Tuning a nanobody against a bacterial histidine phosphatase

The target is a bacterial histidine phosphatase family protein: MARVYLVRHGEPALTGVMLGQADVPLSAAGRAQSAALQLPDAPVYSSPLRRALETARIGGASSQPAIEAGFTEITYGEWDGLPWATIEARWPAIARAKLADWFGVTPPGGERWDCFRERVLAALERVSKPAVIVAHQAVNAVIAGGDSLSFIQSYCEVIEIEL

The starting nanobody, numbered sequentially like the target: QVQLQESGGGLVQPGGSLRLSCSASGSSFIVLIMGWYRQALGKQRELVANITRRGATKYIDSVKGRFTISRDNAKNMVYLQMNSLKPEDTAVYFCNAGPPFFSPKDEDGAYWGQGTQVTVSS

A model of the two together, with the target as the first chain:
């Protein structure tokens, strides 16, 4: 059985920014969203970032979720934690280029998309299935497959994927 | 760099329909997640619906089955068809665009239109 349940972390304490690997906790609303989760009965794997780990712990993982470092969100480097308006003001040429070729342009100090994708898929191979994966929108977009730019997942939404 | 302009708001009776339009102009917006937010008097701005470049959508529960978001990438347009309107749908509706994997909330960090008023009243 190769089924996975993709969970996006609850609302982070900082919104309206390109979070990346800025390691913020859940907001009060994010904790409430997590408390309302009913996770499927399967081993739980979590990104090590606080917002994902708190989601997994609050959402009813009765045992400690297993931490999988490969499910850490993409870093945007110097853009981590910044609003898009700030990014456009400080790096207008790079921001424009990224909007024209989102995956082909890497922010300063950021992670290349192909390297990010490779590490997420390697992490997916390491986890036992069926699995609950508590991670981030870009991580879950890679796992879900298809056109990652057309992937939308709400906070604490659970998406079932057959691999 | 992206400018958004809404149209199509107005006064309508309960049960009526409106179609909101949002034109986008400026550079390179094909990758943007487009959407509609609304802000009722005295309330915080809330998501209504959003749509990806290939038409994947999300709606808040209170509008599911009544509202339809759609997108015409060739014309750089986003639409919100609002049917079966209720007094609680009364708000200023804002078009929004933001980068992928970004969840805009509040006024910052994304591109916003100036808003169009929708009033549902007997």
């Amino acid at each position: 059985m190769a089924r996975v349940y993709l969970v996006r972390h609850g609302e982070p304490a900082l919104t309206g920014v390109m979070l990346g690997q800025a390691d913020v906790p859940l907001s009060a609303a994010g904790r409430a969203q997590s408390a309302a989760l009913q996770l499927p009965d399967a081993p739980v794997y979590s990104s090590p970032l606080r917002r994902a780990l708190e989601t997994a712990r609050i959402g009813g993982a009765s045992s400690q979720p297993a931490i999988e470092a490969g499910f850490t969100e993409i870093t945007y480097g110097e853009w981590d934690g910044l609003p898009w308006a700030t990014i456009e003001a400080r790096w207008p040429a790079i921001a424009r280029a990224k909007l024209a070729d989102w995956f082909g342009v890497t922010p300063p100090g950021g992670e290349r998309w192909d390297c990010f994708r490779e590490r997420v898929l390697a992490a997916l191979e390491r986890v036992s299935k069926p699995a609950v994966i508590v991670a981030h929108q870009a991580v879950n977009a890679v796992i879900a497959g298809g056109d990652s730019l057309s992937f939308i997942q709400s906070y604490c939404e659970v998406i079932e994927i057959e691999l | 760099q992206v400018q958004l302009q809404e149209s199509g708001g107005g006064l309508v009776q309960p049960g009526g329909s409106l179609r909101l339009s949002c034109s986008a102009s400026g550079s390179s917006f094909i990758v943007l997640i487009m959407g509609w937010y609304r802000q009722a008097l005295g309330k915080q701005r809330e998501l209504v619906a959003n749509i990806t470049r290939r038409g994947a959508t999300k709606y808040i529960d209170s509008v599911k089955g009544r509202f339809t978001i759609s997108r015409d990438n060739a014309k750089n347009m986003v639409y919100l068809q609002m049917n079966s309107l209720k007094p609680e749908d009364t708000a200023v509706y804002f078009c929004n665009a933001g980068p992928p994997f970004f969840s805009p909330k509040d006024e910052d960090g994304a591109y916003w239109g100036q808003g169009t008023q929708v009033t549902v009243s007997s």

All structures and changes in binding here are computed, not measured.

1. The first step is R53S/F102V. In CDR2, R53 forms a salt bridge with the target's D147, while F102 in CDR3 rests on the target's G16, V17 and M18. The pair scores above the start and becomes the baseline. S53 gives up the bridge, V102 keeps M18, and the nanobody's D108 gains a backbone hydrogen bond to the target's W84. Smaller side chains may let the loops settle better.

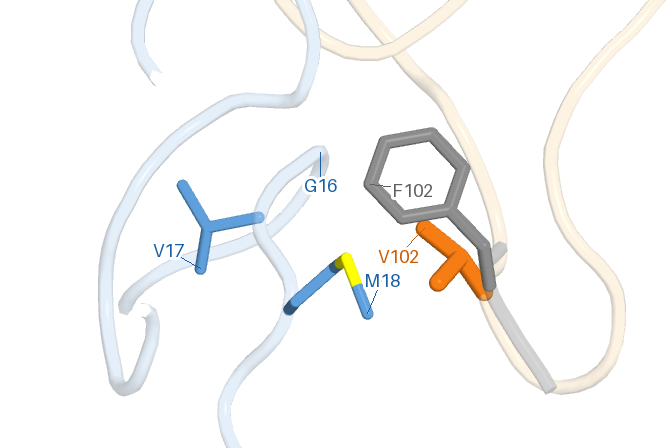
F102V beside the target's G16, V17 and M18, with the old side chain gray, the new one orange and target residues blue. Each close-up shows one of several predicted models, with close polar atoms joined by dashes; the description keeps to bonds found in a majority of the models.

2. Next comes T52S/P100M/D108L/Y111L. On the target, T52 touches I152, P100 meets W102 and L149, D108 bonds to the W84 and A85 backbone, and Y111 hydrogen-bonds to W84 and E88. This is expected to hurt badly. S52 adds contacts and M100 keeps its partners, but both leucines largely let go of the target, a likely cost.

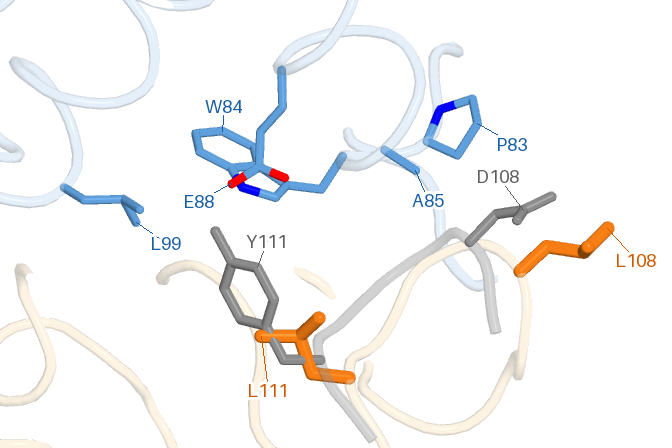
D108L/Y111L near the target's P83, W84, A85 and E88.

3. In S28R/I30L/K58Y/G109F, three of the old residues only graze the target, while K58 pairs with its E157 and lies against I152. The design scores far below the baseline. Y58 trades the salt bridge for a hydrogen bond to the target's S154, and the other replacements find no steady partner. The lost charge pair may contribute.

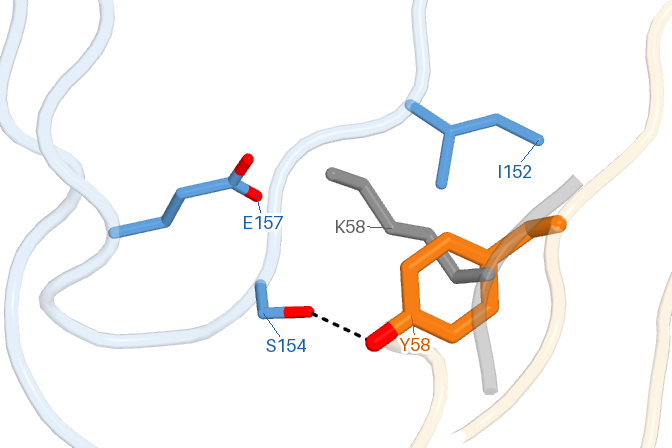
K58Y with the target's I152, S154 and E157.

4. The changes here are L32Y/A56S/F101G/S103D. L32 in CDR1 and A56 in CDR2 make only light contact. F101 nestles among target residues including F103, W113 and A138, and S103 hydrogen-bonds to the target's R8. The set is predicted to boost binding and is carried forward. On the target, Y32 now hydrogen-bonds to W84, S56 to the S150 backbone, and D103 to Y155 and the G16 backbone. D103 also forms a salt bridge with R8. Together, these polar links may outweigh the packing that G101 loses.

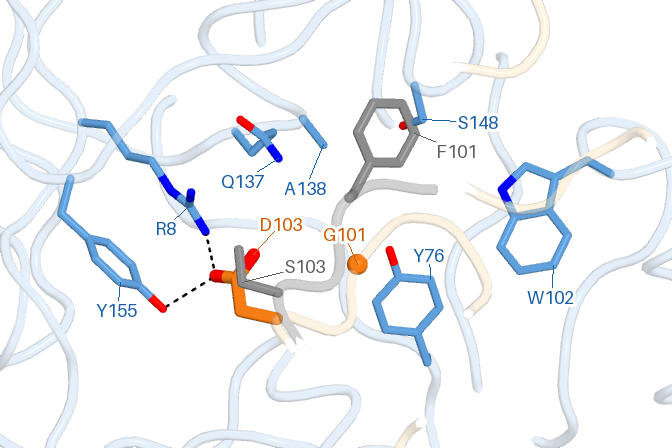
F101G/S103D among target residues including R8, Q137, A138 and Y155.

5. Y32N/P99D alters two residues that meet the target's W84, with Y32 also touching its L99 and P99 its W102. By the model, this design is far less likely to bind, and it has no reliable placement on the target. Removing a ring and putting a charge beside two tryptophans could both be costly.

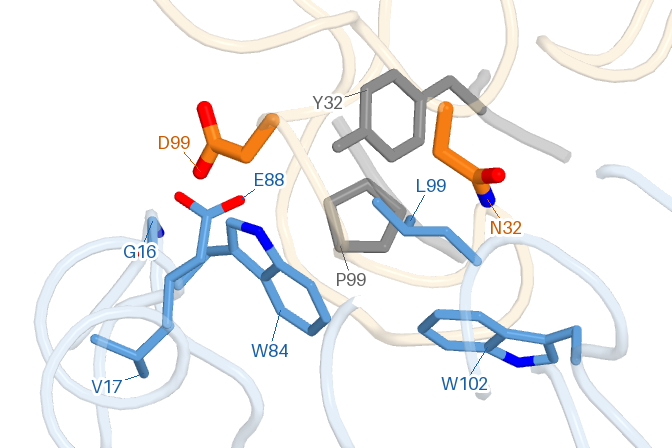
Y32N/P99D with the target's W84, E88, L99 and W102.

6. With V31P/G109S, the step replaces a valine lying on the target's L99, W102 and L149, and a glycine that brushes its G16. Predicted binding is about unchanged, so the baseline stays. P31 retains L99 and W102, and S109 leans on G16, though the nanobody's D103 loses its backbone bond there. Gains and losses may cancel.

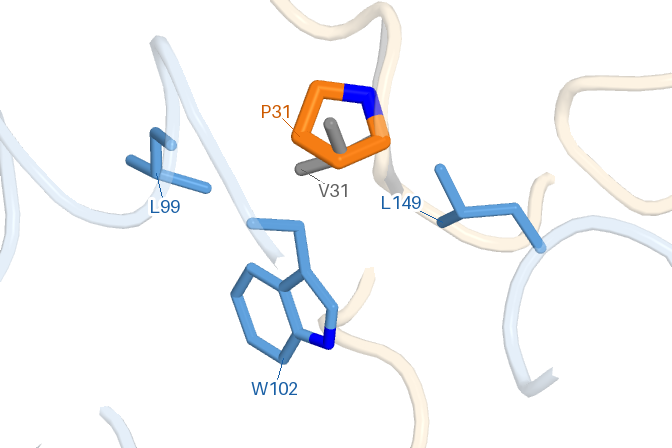
V31P beside the target's L99, W102 and L149.

7. S53R/S56A/D103E/G109A targets S53's packing on the phosphatase's L149, S56's bond to its S150 and D103's bridge to its R8, along with the lightly engaged G109. The result scores far below the baseline. A56 cannot make serine's side-chain bond, but E103 keeps the bridge and gains neighbors. The contacts do not explain so large a drop.

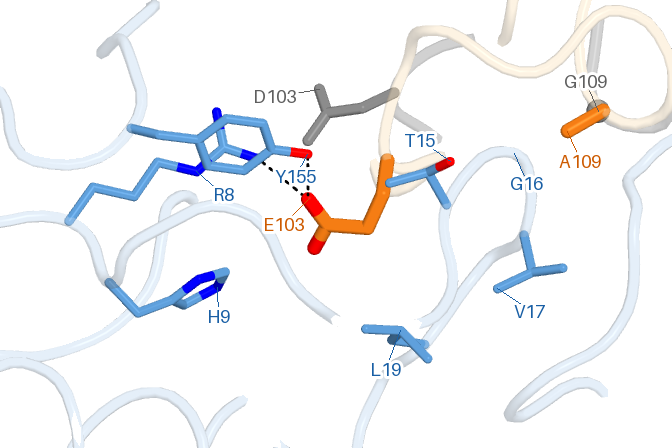
D103E/G109A near the target's R8, T15, G16 and Y155.

8. Now the changes are I51F/R54L/S56I/D103H. I51 has no steady partner, but R54, S56 and D103 bond to the target's D147, S150 and R8, respectively. They are predicted to diminish binding sharply, and no dependable pose emerges. Losing both salt bridges and a hydroxyl at once is a plausible cause.

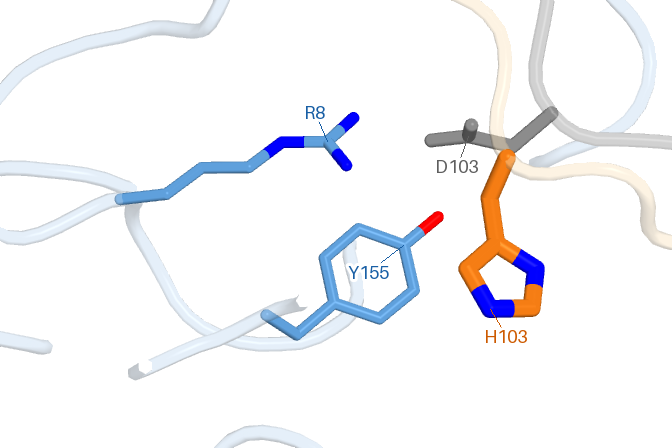
D103H near the target's R8 and Y155, with the variant overlaid on the earlier design's pose.

9. S28G/A110G trims a residue in CDR1 and one in CDR3, neither in steady contact with the target. The change is expected to help, giving a new baseline. The glycines themselves make little or no contact, but Y32 now packs against the target's W84, Q1 bonds to its E88 and K105 reaches its E11. Added flexibility may let these other residues fit better.

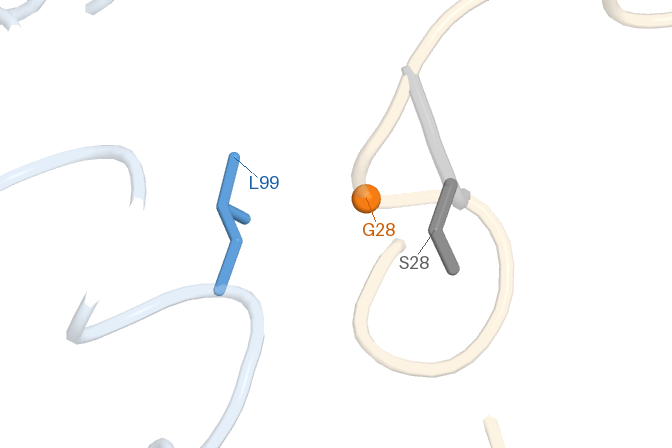
S28G near the target's L99.

10. D103G/Y111F removes the carboxylate paired with the target's R8 and the hydroxyl bonded to its E88. The variant scores below the baseline. G103 makes only glancing contact, and although F111 still lies on the target's W84, Y32 loses its hold there. Either missing polar group could be responsible.

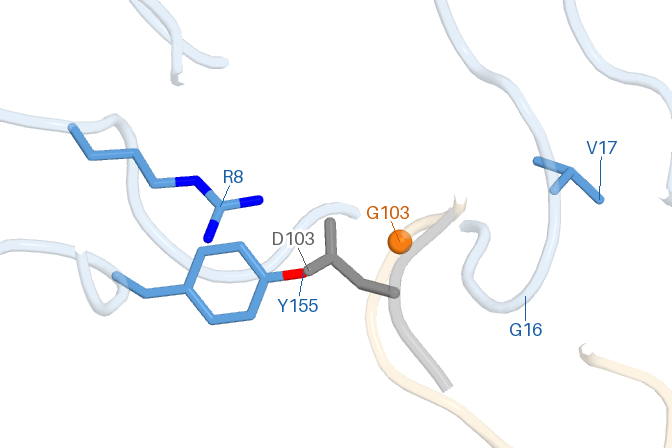
D103G with the target's R8, G16, V17 and Y155.

11. The next set is V31P/Y32V/S53T/G101N. On the target, V31 covers L99 and W102, Y32 holds W84 and L99, S53 meets L149, and G101 skims V17 to L19. The model makes this design much less likely to bind. The nanobody shifts, with N101 reaching the target's Q137 while V32 leaves W84 and T53 loses contact. Since an earlier design tolerates P31, suspicion falls more on the other changes.

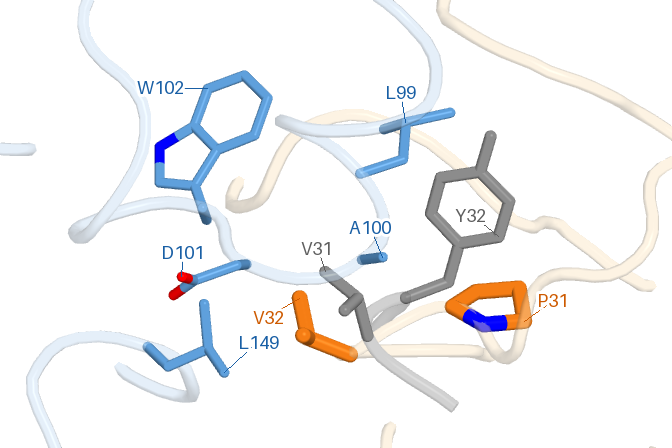
Y32V/V31P near the target's L99, A100, W102 and L149, with the old binder overlaid on the new pose.

12. Y32S/T52Y swaps out the tyrosine on the target's W84 and a threonine bonded to its L149 backbone. Predicted binding falls steeply. The pose moves, S32 finds no lasting partner, and Y52 touches the target's L149 and I152 without that bond. Serine is probably too short to stand in for the ring, and the new tyrosine may crowd CDR2.

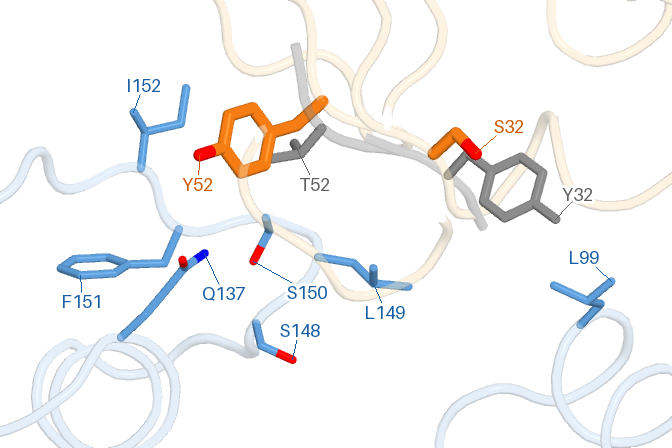
T52Y/Y32S near the target's L99, L149, S150 and I152.

13. In V31G/I33V/V102I/P104I, V31 starts on the target's L99 and W102, and V102 on its G16 to M18, while I33 and P104 have little or no contact. The combination is expected to hurt. I102 additionally reaches the target's W84, but G31 gives up most of its packing, and S53 and R54 lose contacts around the target's L149. Those losses may outweigh the gain.

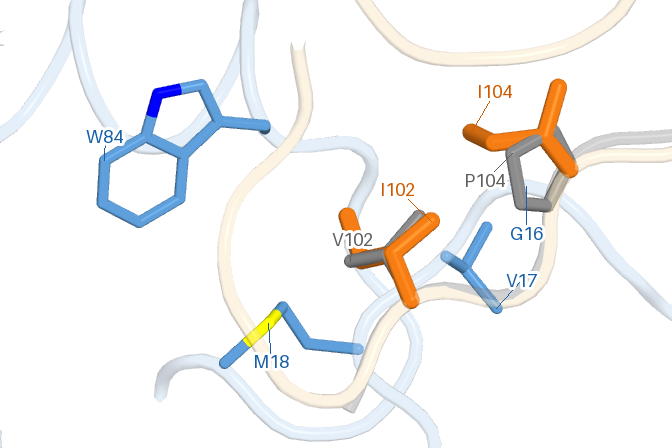
V102I/P104I with the target's G16, V17, M18 and W84.

14. P100Y/D103E enlarges the proline against the target's W102 and S148, and lengthens the acid facing its R8. It scores well below the baseline, by a large margin. E103 keeps the bridge, while Y100 leaves W102 to bond with the target backbone at Q137 and A138. Y32 and S53 lose packing, suggesting that the larger residues disturb the wider fit.

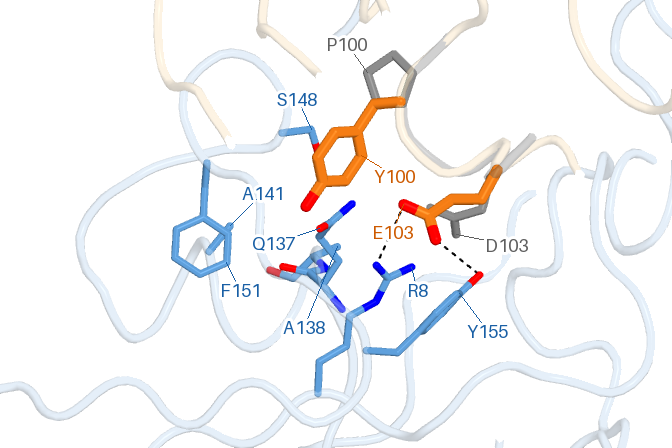
P100Y/D103E among the target's R8, Q137, A138, S148 and Y155.

15. This step is R54K/V102I/G109I/Y111T. On the target, R54 pairs with D147, V102 covers G16 to M18, G109 grazes G16, and Y111 holds W84 and E88. The set is predicted to diminish binding. K54 and I102 preserve their contacts, but I109 and T111 have no steady ones, and Y32 slips off W84. Losing Y111 is a likely contributor.

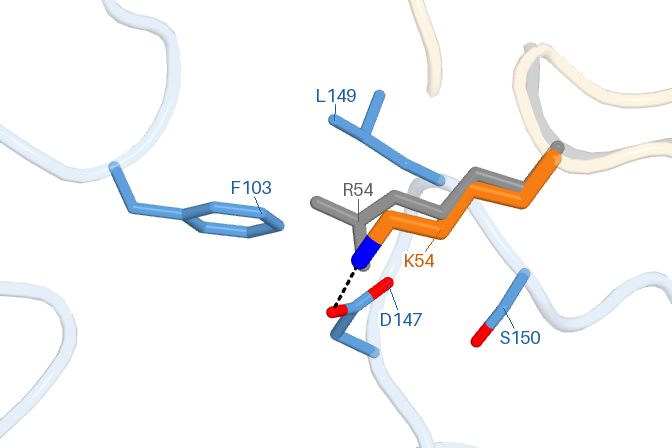
R54K with the target's D147, L149 and S150.

16. S56K/D103K puts lysines in place of the serine bonded to the target's S150 and the aspartate paired with its R8. By the model, binding becomes less likely. K56 rests on the target's I152 without the hydrogen bond, and K103 keeps its backbone link but loses the bridge. A positive charge near R8 is probably unwelcome.

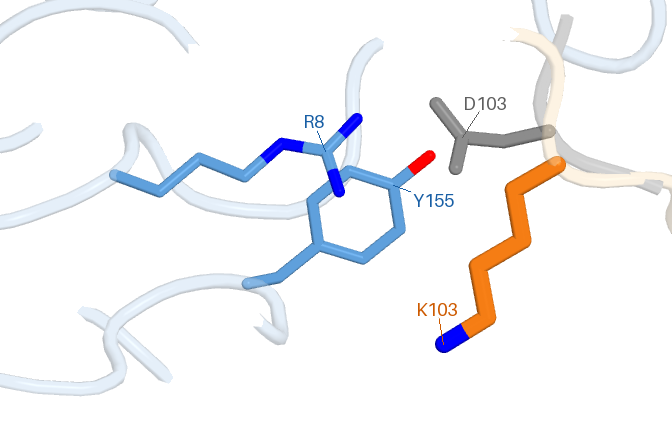
D103K beside the target's R8 and Y155.

17. G28L/V31I/P100L/G109S adds bulk at four positions. On the target, G28 brushes L99, V31 meets L99 and W102, P100 lies on W102 and S148, and G109 skims G16. The design scores far below the baseline. L100 extends to the target's F103 and L149, but L28 and I31 lose L99, and Y32 loses W84. The extra bulk may push CDR1 out of place.

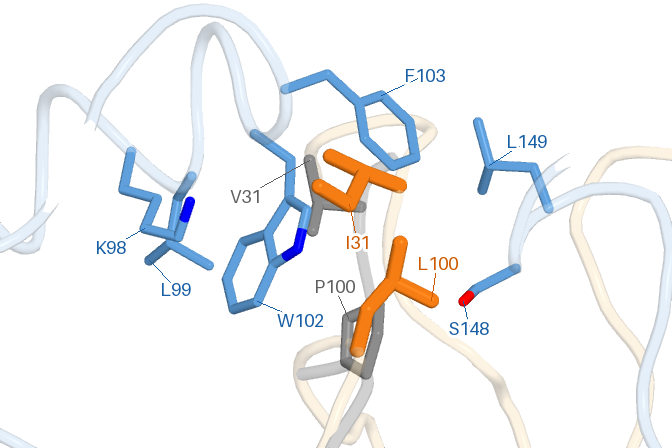
P100L/V31I near the target's L99, W102, F103 and L149.

The best design comes from step 9 and carries S28G/L32Y/R53S/A56S/F101G/F102V/S103D/A110G. It scores far above the start, with a confidently predicted interface: QVQLQESGGGLVQPGGSLRLSCSASGSGFIVYIMGWYRQALGKQRELVANITSRGSTKYIDSVKGRFTISRDNAKNMVYLQMNSLKPEDTAVYFCNAGPPGVDPKDEDGGYWGQGTQVTVSS

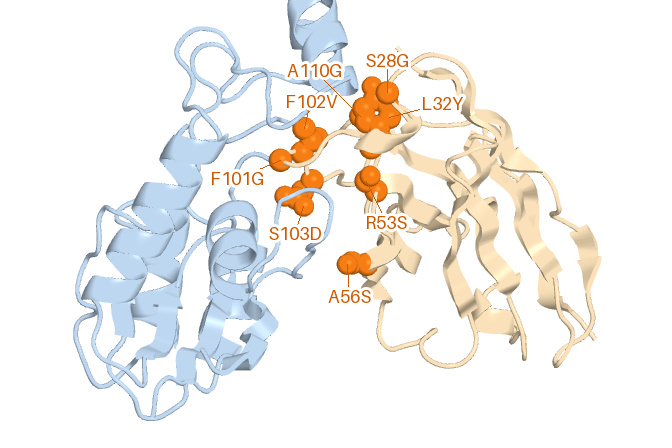
The final complex, with the target pale blue, the nanobody pale orange and side chains that differ from the start as orange spheres.

So what does this target want? Every step combines changes, so single-residue preferences are inferences. Around the target's W84, E88, L99 and W102, the predictions favor tyrosines at nanobody positions 32 and 111, which offer both a ring and a hydroxyl. They also favor compact nonpolar residues there: valine or proline at 31, and prolines at 99 and 100.

Along the target's D147 to I152 loop, they favor small hydroxyl residues in CDR2 (T52, S53 and S56), with R54 and K58 pairing with the target's D147 and E157. In CDR3, the preferred arrangement has V102 on the target's G16 to M18, D103 facing its R8 and K105 facing its E11. Glycine suits nanobody positions 28, 101 and 110.

The predictions argue against removing either tyrosine, enlarging P100, adding bulk at 28 or 109, or replacing D103, even with glutamate. Extra contacts at one position often fail to pay when the rest of the interface loosens.